Q: What are the two sequences?

A: The target, a surface-adhesin protein E-like domain-containing protein from a Betaproteobacteria bacterium: MKSLVMLLILSLQTAAWAEWVKVDETDKTVIYIDPERIQKNAQFPTAWQLSDYRSPTQRGVLSSQNLIEFDCKAKRRRTLAFVSHSENMGEGPAKFKNLKAGQWHPVPHDSVAEKIMEMACEQ

The starting nanobody, numbered sequentially rather than by an antibody scheme: QVKLQESGGGLVQPGGSLRLSCASSVPIFSNVAMGWYRQAPGKQRELVAGISDGEPTLYADSVKGRFTISRDDAKNTVFLQMNSLTTEDTAVYYCNALVLAGSRFEQYWGQGTQVTVSS

Q: Where do they meet?

A: On target strands bearing W48, L67, V83 and K97, and on nearby loops. The nanobody's CDR3 supplies much of the contact, joined by CDR1, CDR2 and framework residues 44 to 46. Every structure here, and every gain, loss or tie, is a computational estimate rather than a measurement.

Q: What does the mutation E55→Q in CDR2 do?

A: Computed binding holds level, so the start remains the current lead. E55 forms a salt bridge with target K100, while Q55 has no lasting contact. That exposed charge pair seems dispensable.

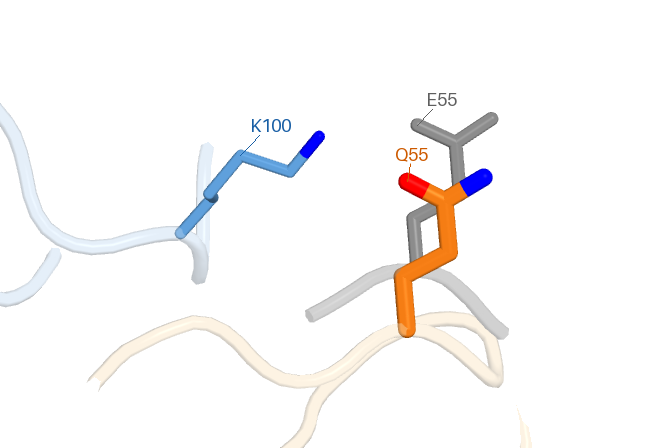
E55→Q beside target K100, with the old side chain gray, the new one orange and target residues blue. Here and below, any dashes link polar atoms that lie close in one sampled model; the discussion ignores those that don't recur across predictions.

Q: And E55→T/S103→N?

A: It ranks higher and becomes the current lead. T55 also gives up the salt bridge. In CDR3, N103 keeps serine's backbone hydrogen bond to target Q65, and its longer amide reaches the backbone of target G90. That bond plausibly helps, though the mutations are not separated.

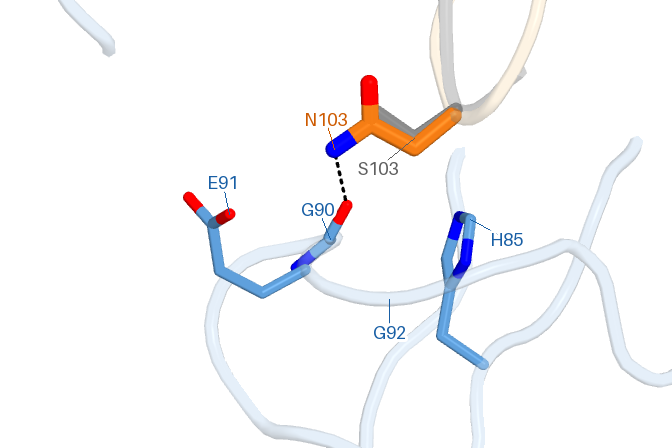
S103→N with target H85, G90, E91 and G92.

Q: What about L58→M in CDR2?

A: The modelled interaction gets weaker. Leucine grazes target R78, L80 and A101, whereas methionine only brushes K100. Binder E46 and S52 also lose their contacts with target Q43 and L99, suggesting a shifted fit.

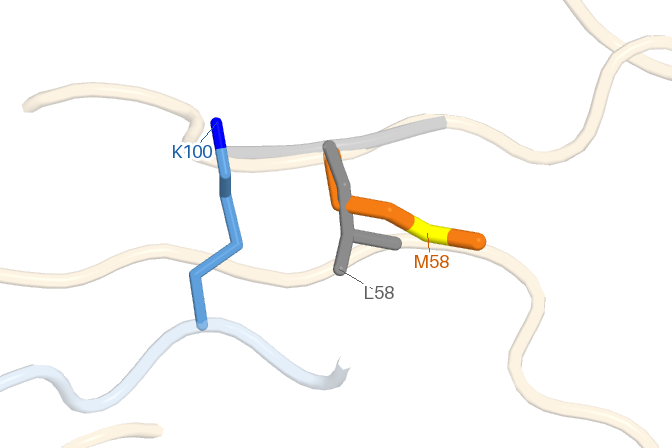
L58→M near target K100, with the old binder laid onto the new pose.

Q: How does S52→T/L58→P/N103→Y fare?

A: It ranks far lower, with no reliable placement on the target. Tyrosine removes the amide that bonds to target G90, proline constrains the CDR2 backbone, and threonine adds a branch beside target L99. Any of them could be responsible.

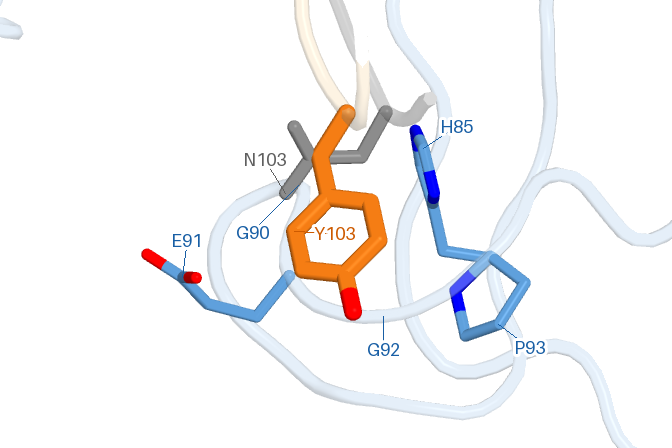
N103→Y with target H85 and G90 through P93.

Q: Next, V32→A/R104→M?

A: The rank is about unchanged, and the current lead stays. Either residue at CDR1 position 32 just skims target L99. Methionine removes a positive charge beside target R37 but makes only faint contact, while binder L98 leaves target W48 and F105 loses a backbone bond to R37. Relief and loss may cancel.

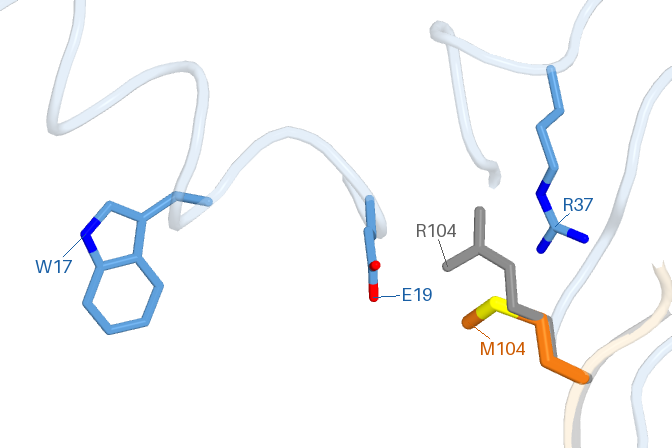
R104→M with target W17, E19 and R37.

Q: What happens with S30→W/A33→L/T57→Q?

A: Binding is much less likely, by the model, and the pose is uncertain. Originally S30 lies lightly against target K97 and L99, A33 rests on L99, and T57 meets K100. All the replacements are larger, so crowding is plausible.

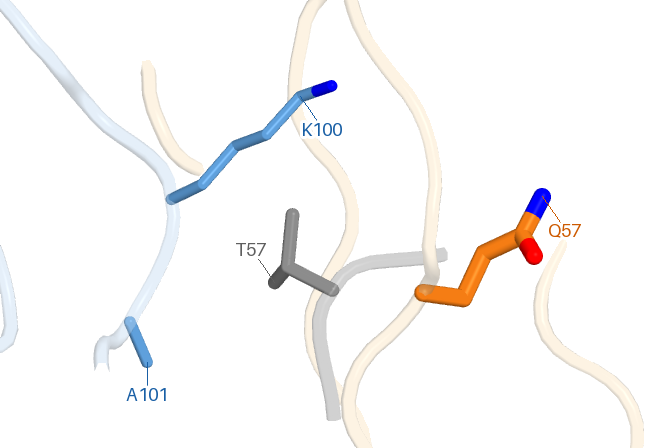
T57→Q near target K100 and A101, with the variant laid onto the earlier pose.

Q: And V32→I/G102→T?

A: Computed binding hardly moves, so neither is kept. Isoleucine, like valine, only skims target L99. In CDR3, threonine extends glycine's faint contact with target A94 to G92 and P93, without settling against them.

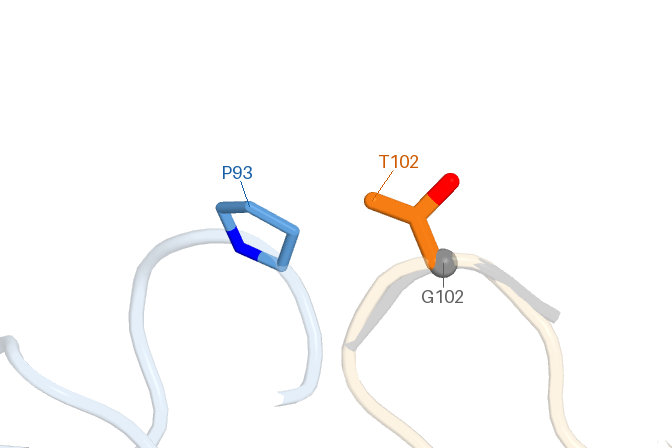
G102→T beside target P93.

Q: What does L100→Y/R104→W do in CDR3?

A: It ranks much lower and yields no trustworthy pose. L100 had nestled against target V83 and K97, and R104 sat near R37. These large rings may not fit, but the blame cannot be divided.

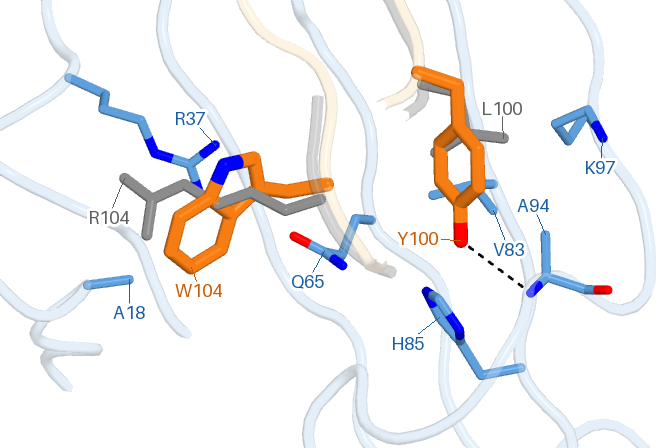
L100→Y/R104→W with target residues including R37, V83 and K97.

Q: How about A33→G in CDR1?

A: The rank stays level, as does the choice of lead. Removing the methyl loosens contact with target L99, but binder L98 now leans on that leucine, perhaps compensating.

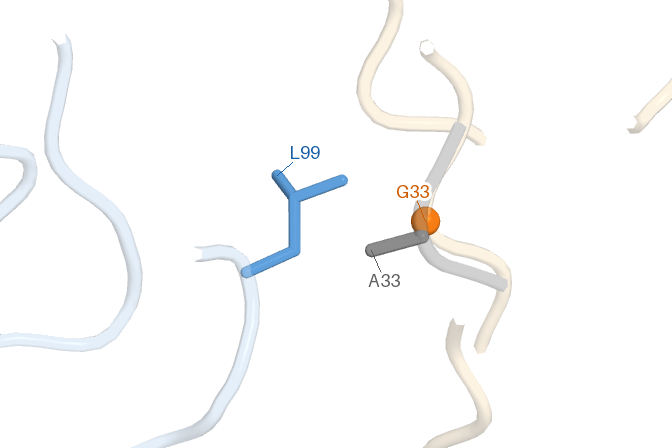
A33→G beside target L99.

Q: And the combination A33→G/G102→T/R104→H?

A: Computed binding goes up, making this the current lead. T102 now rests against target P93 and forms a backbone hydrogen bond with A94. H104, probably mostly uncharged, lies against target W17 in place of an arginine near R37. Binder N103 gains a backbone bond to target H85, L98 trades target W48 and L67 for L99, and F105 loses its bond to R37. The earlier ties with G33 and T102 suggest a role for histidine or the combination, but histidine is never changed alone.

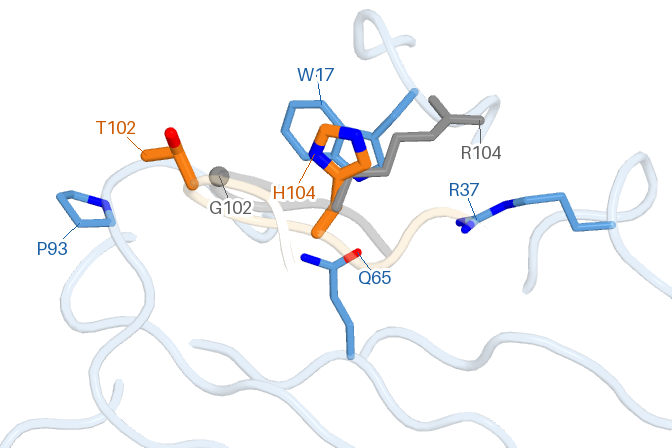
R104→H and G102→T with target W17, R37, Q65 and P93.

Q: What follows from S30→Q/T57→Y/H104→Y?

A: The modelled interaction gets far weaker. Q30 stays peripheral, and Y57 adds target A101 to its K100 contact. Y104 leaves target W17 and merely brushes R37 and Q65, while binder L98 swaps target L99 for L67. Losing W17 may matter, though this step cannot isolate it.

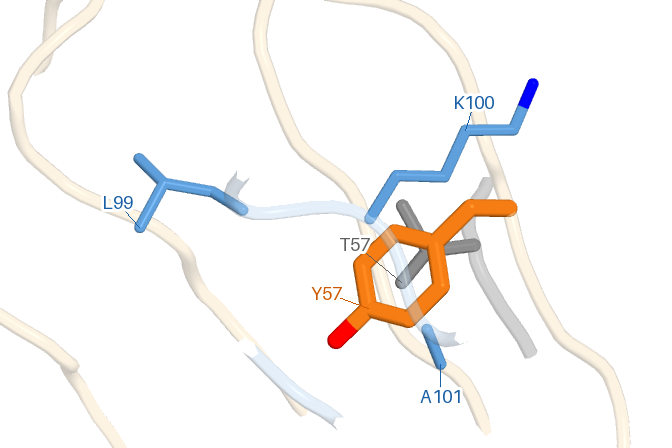
T57→Y with target L99, K100 and A101.

Q: And N103→G/H104→R?

A: Computed binding drops sharply. Glycine keeps the bond to target Q65 but loses W17, H85 and G90. Arginine leaves W17 and presses against the like-charged R37. Binder T102 and L100 also lose target A94 and K97, so the loop seems to loosen broadly.

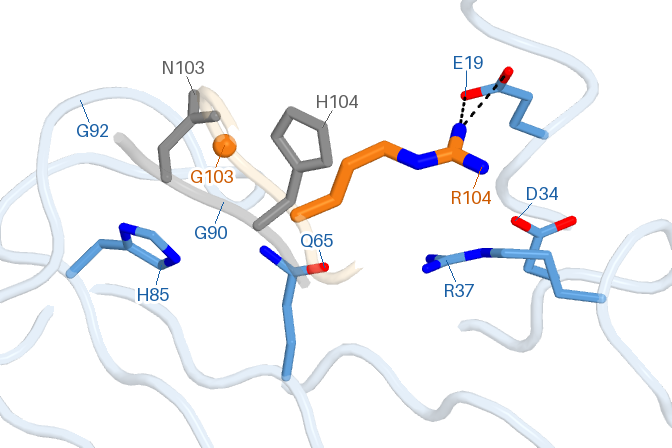
N103→G/H104→R with target residues including R37, Q65, H85 and G90.

Q: What about T102→G/N103→S/H104→R, the starting CDR3?

A: It ranks far lower. G102 loses target P93 and the A94 bond. S103 holds target Q65 and H85 and meets E91, but misses G90 and W17. R104 touches W17 yet again brings positive charge near R37. Binder L98 regains target W48 and L67, apparently without making up the difference.

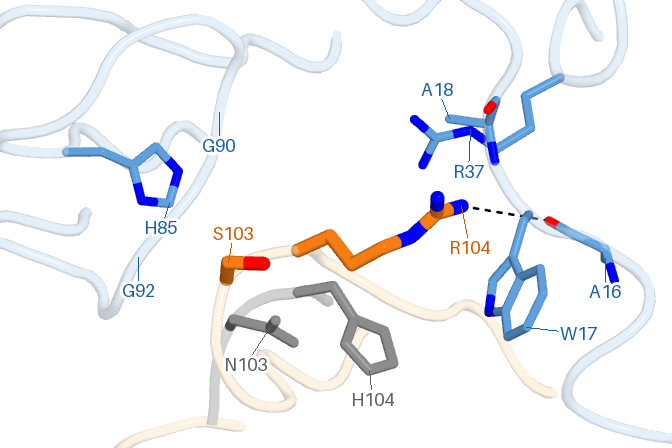
N103→S/H104→R with target residues including W17, R37, H85 and G90.

Q: What does Q107→E in CDR3 do?

A: By the model, the nanobody is far less likely to bind. Both side chains hydrogen-bond to target Q39, although binder N103 loses its bond to H85. The new charge may be poorly accommodated, but the contacts hardly explain so large a drop.

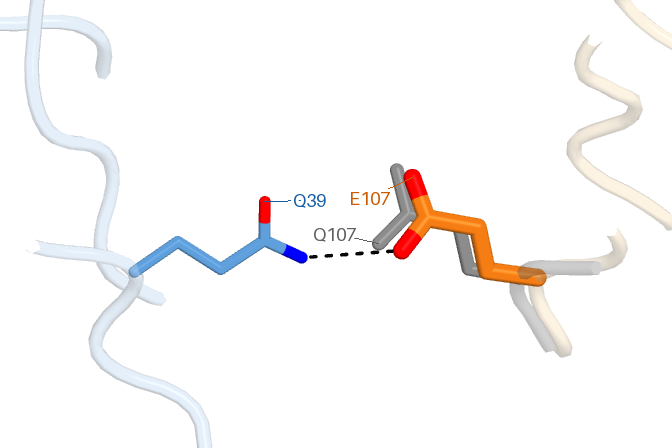
Q107→E with target Q39.

Q: And L58→K/L100→F?

A: Computed binding falls steeply. K58 brings positive charge close to target R78. F100 keeps target V83 and K97 and adds A94, but hydrogen bonds from binder T102, N103 and Q107 to target A94, H85 and Q39 disappear. Repulsion, a ring displacing the loop, or both could be the cause.

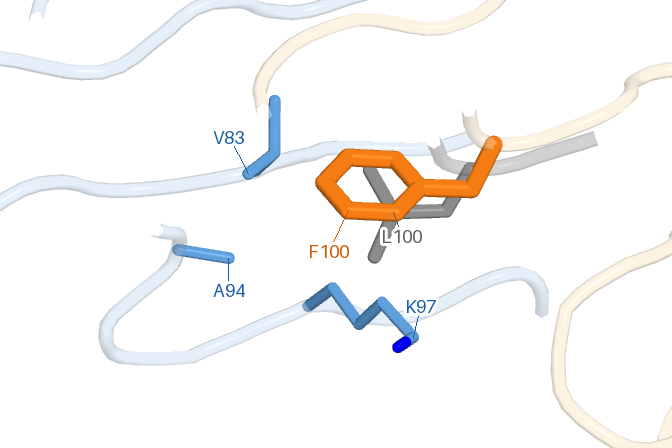
L100→F with target V83, A94 and K97.

Q: What about F29→D in CDR1?

A: It ranks higher and becomes the current lead. Neither residue has a lasting contact with the target, so contacts do not explain the gain. An effect on loop shape or overall charge is only a guess.

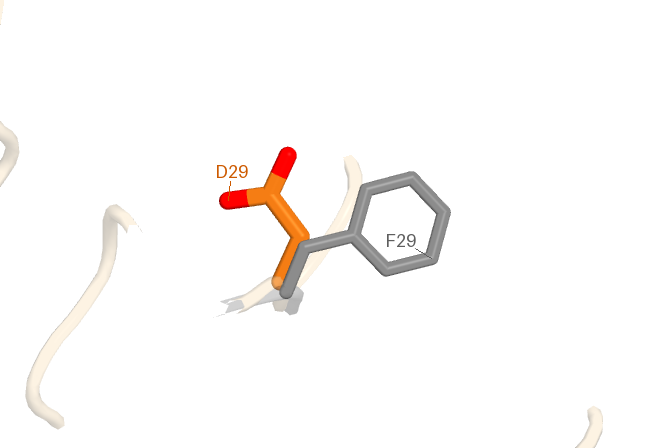
F29→D, with no target residue close enough to draw.

Q: Which design is best overall?

A: The one carrying F29→D/A33→G/E55→T/G102→T/S103→N/R104→H, which ranks far above the start and has a confidently predicted interface.

Its sequence: QVKLQESGGGLVQPGGSLRLSCASSVPIDSNVGMGWYRQAPGKQRELVAGISDGTPTLYADSVKGRFTISRDDAKNTVFLQMNSLTTEDTAVYYCNALVLATNHFEQYWGQGTQVTVSS

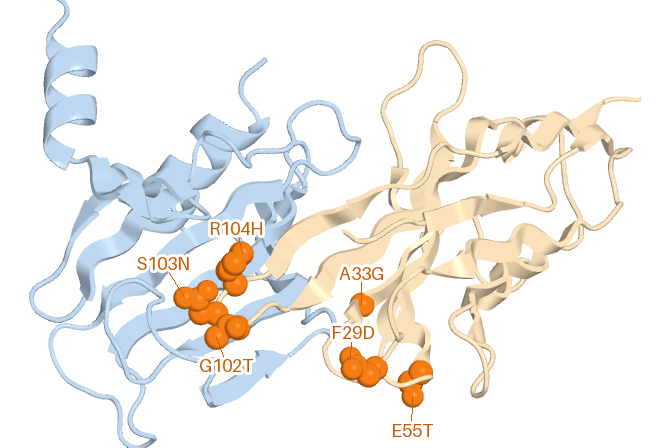
The final complex, with the target pale blue, the binder pale orange and mutated side chains as orange spheres.

Q: What does this target want from a binder?

A: The predictions favor a hydrophobic CDR3 core edged by uncharged polar groups. Binder F105, never varied, covers target W48, A81, F82, V83 and L99, while leucines 98 and 100 meet target L99, V83 and K97. Threonine, asparagine and histidine at 102 to 104 work as a set, bonding to target A94, Q65, H85 and G90 and resting on W17. Position 107 prefers glutamine to glutamate opposite target Q39.

Elsewhere, binder N31 bonds to target K97, T57 and L58 meet K100 and A101, and framework residues 44 to 46 hold Q39, A42 and Q43. Aspartate beats phenylalanine at 29, and 55 needs no salt bridge.

The predictions disfavor methionine at 58. On evidence from combined mutations, they also argue against positive charge facing target R37 or R78, large rings at binder 100, 103 or 104, and extra bulk along the target's L99 and K100.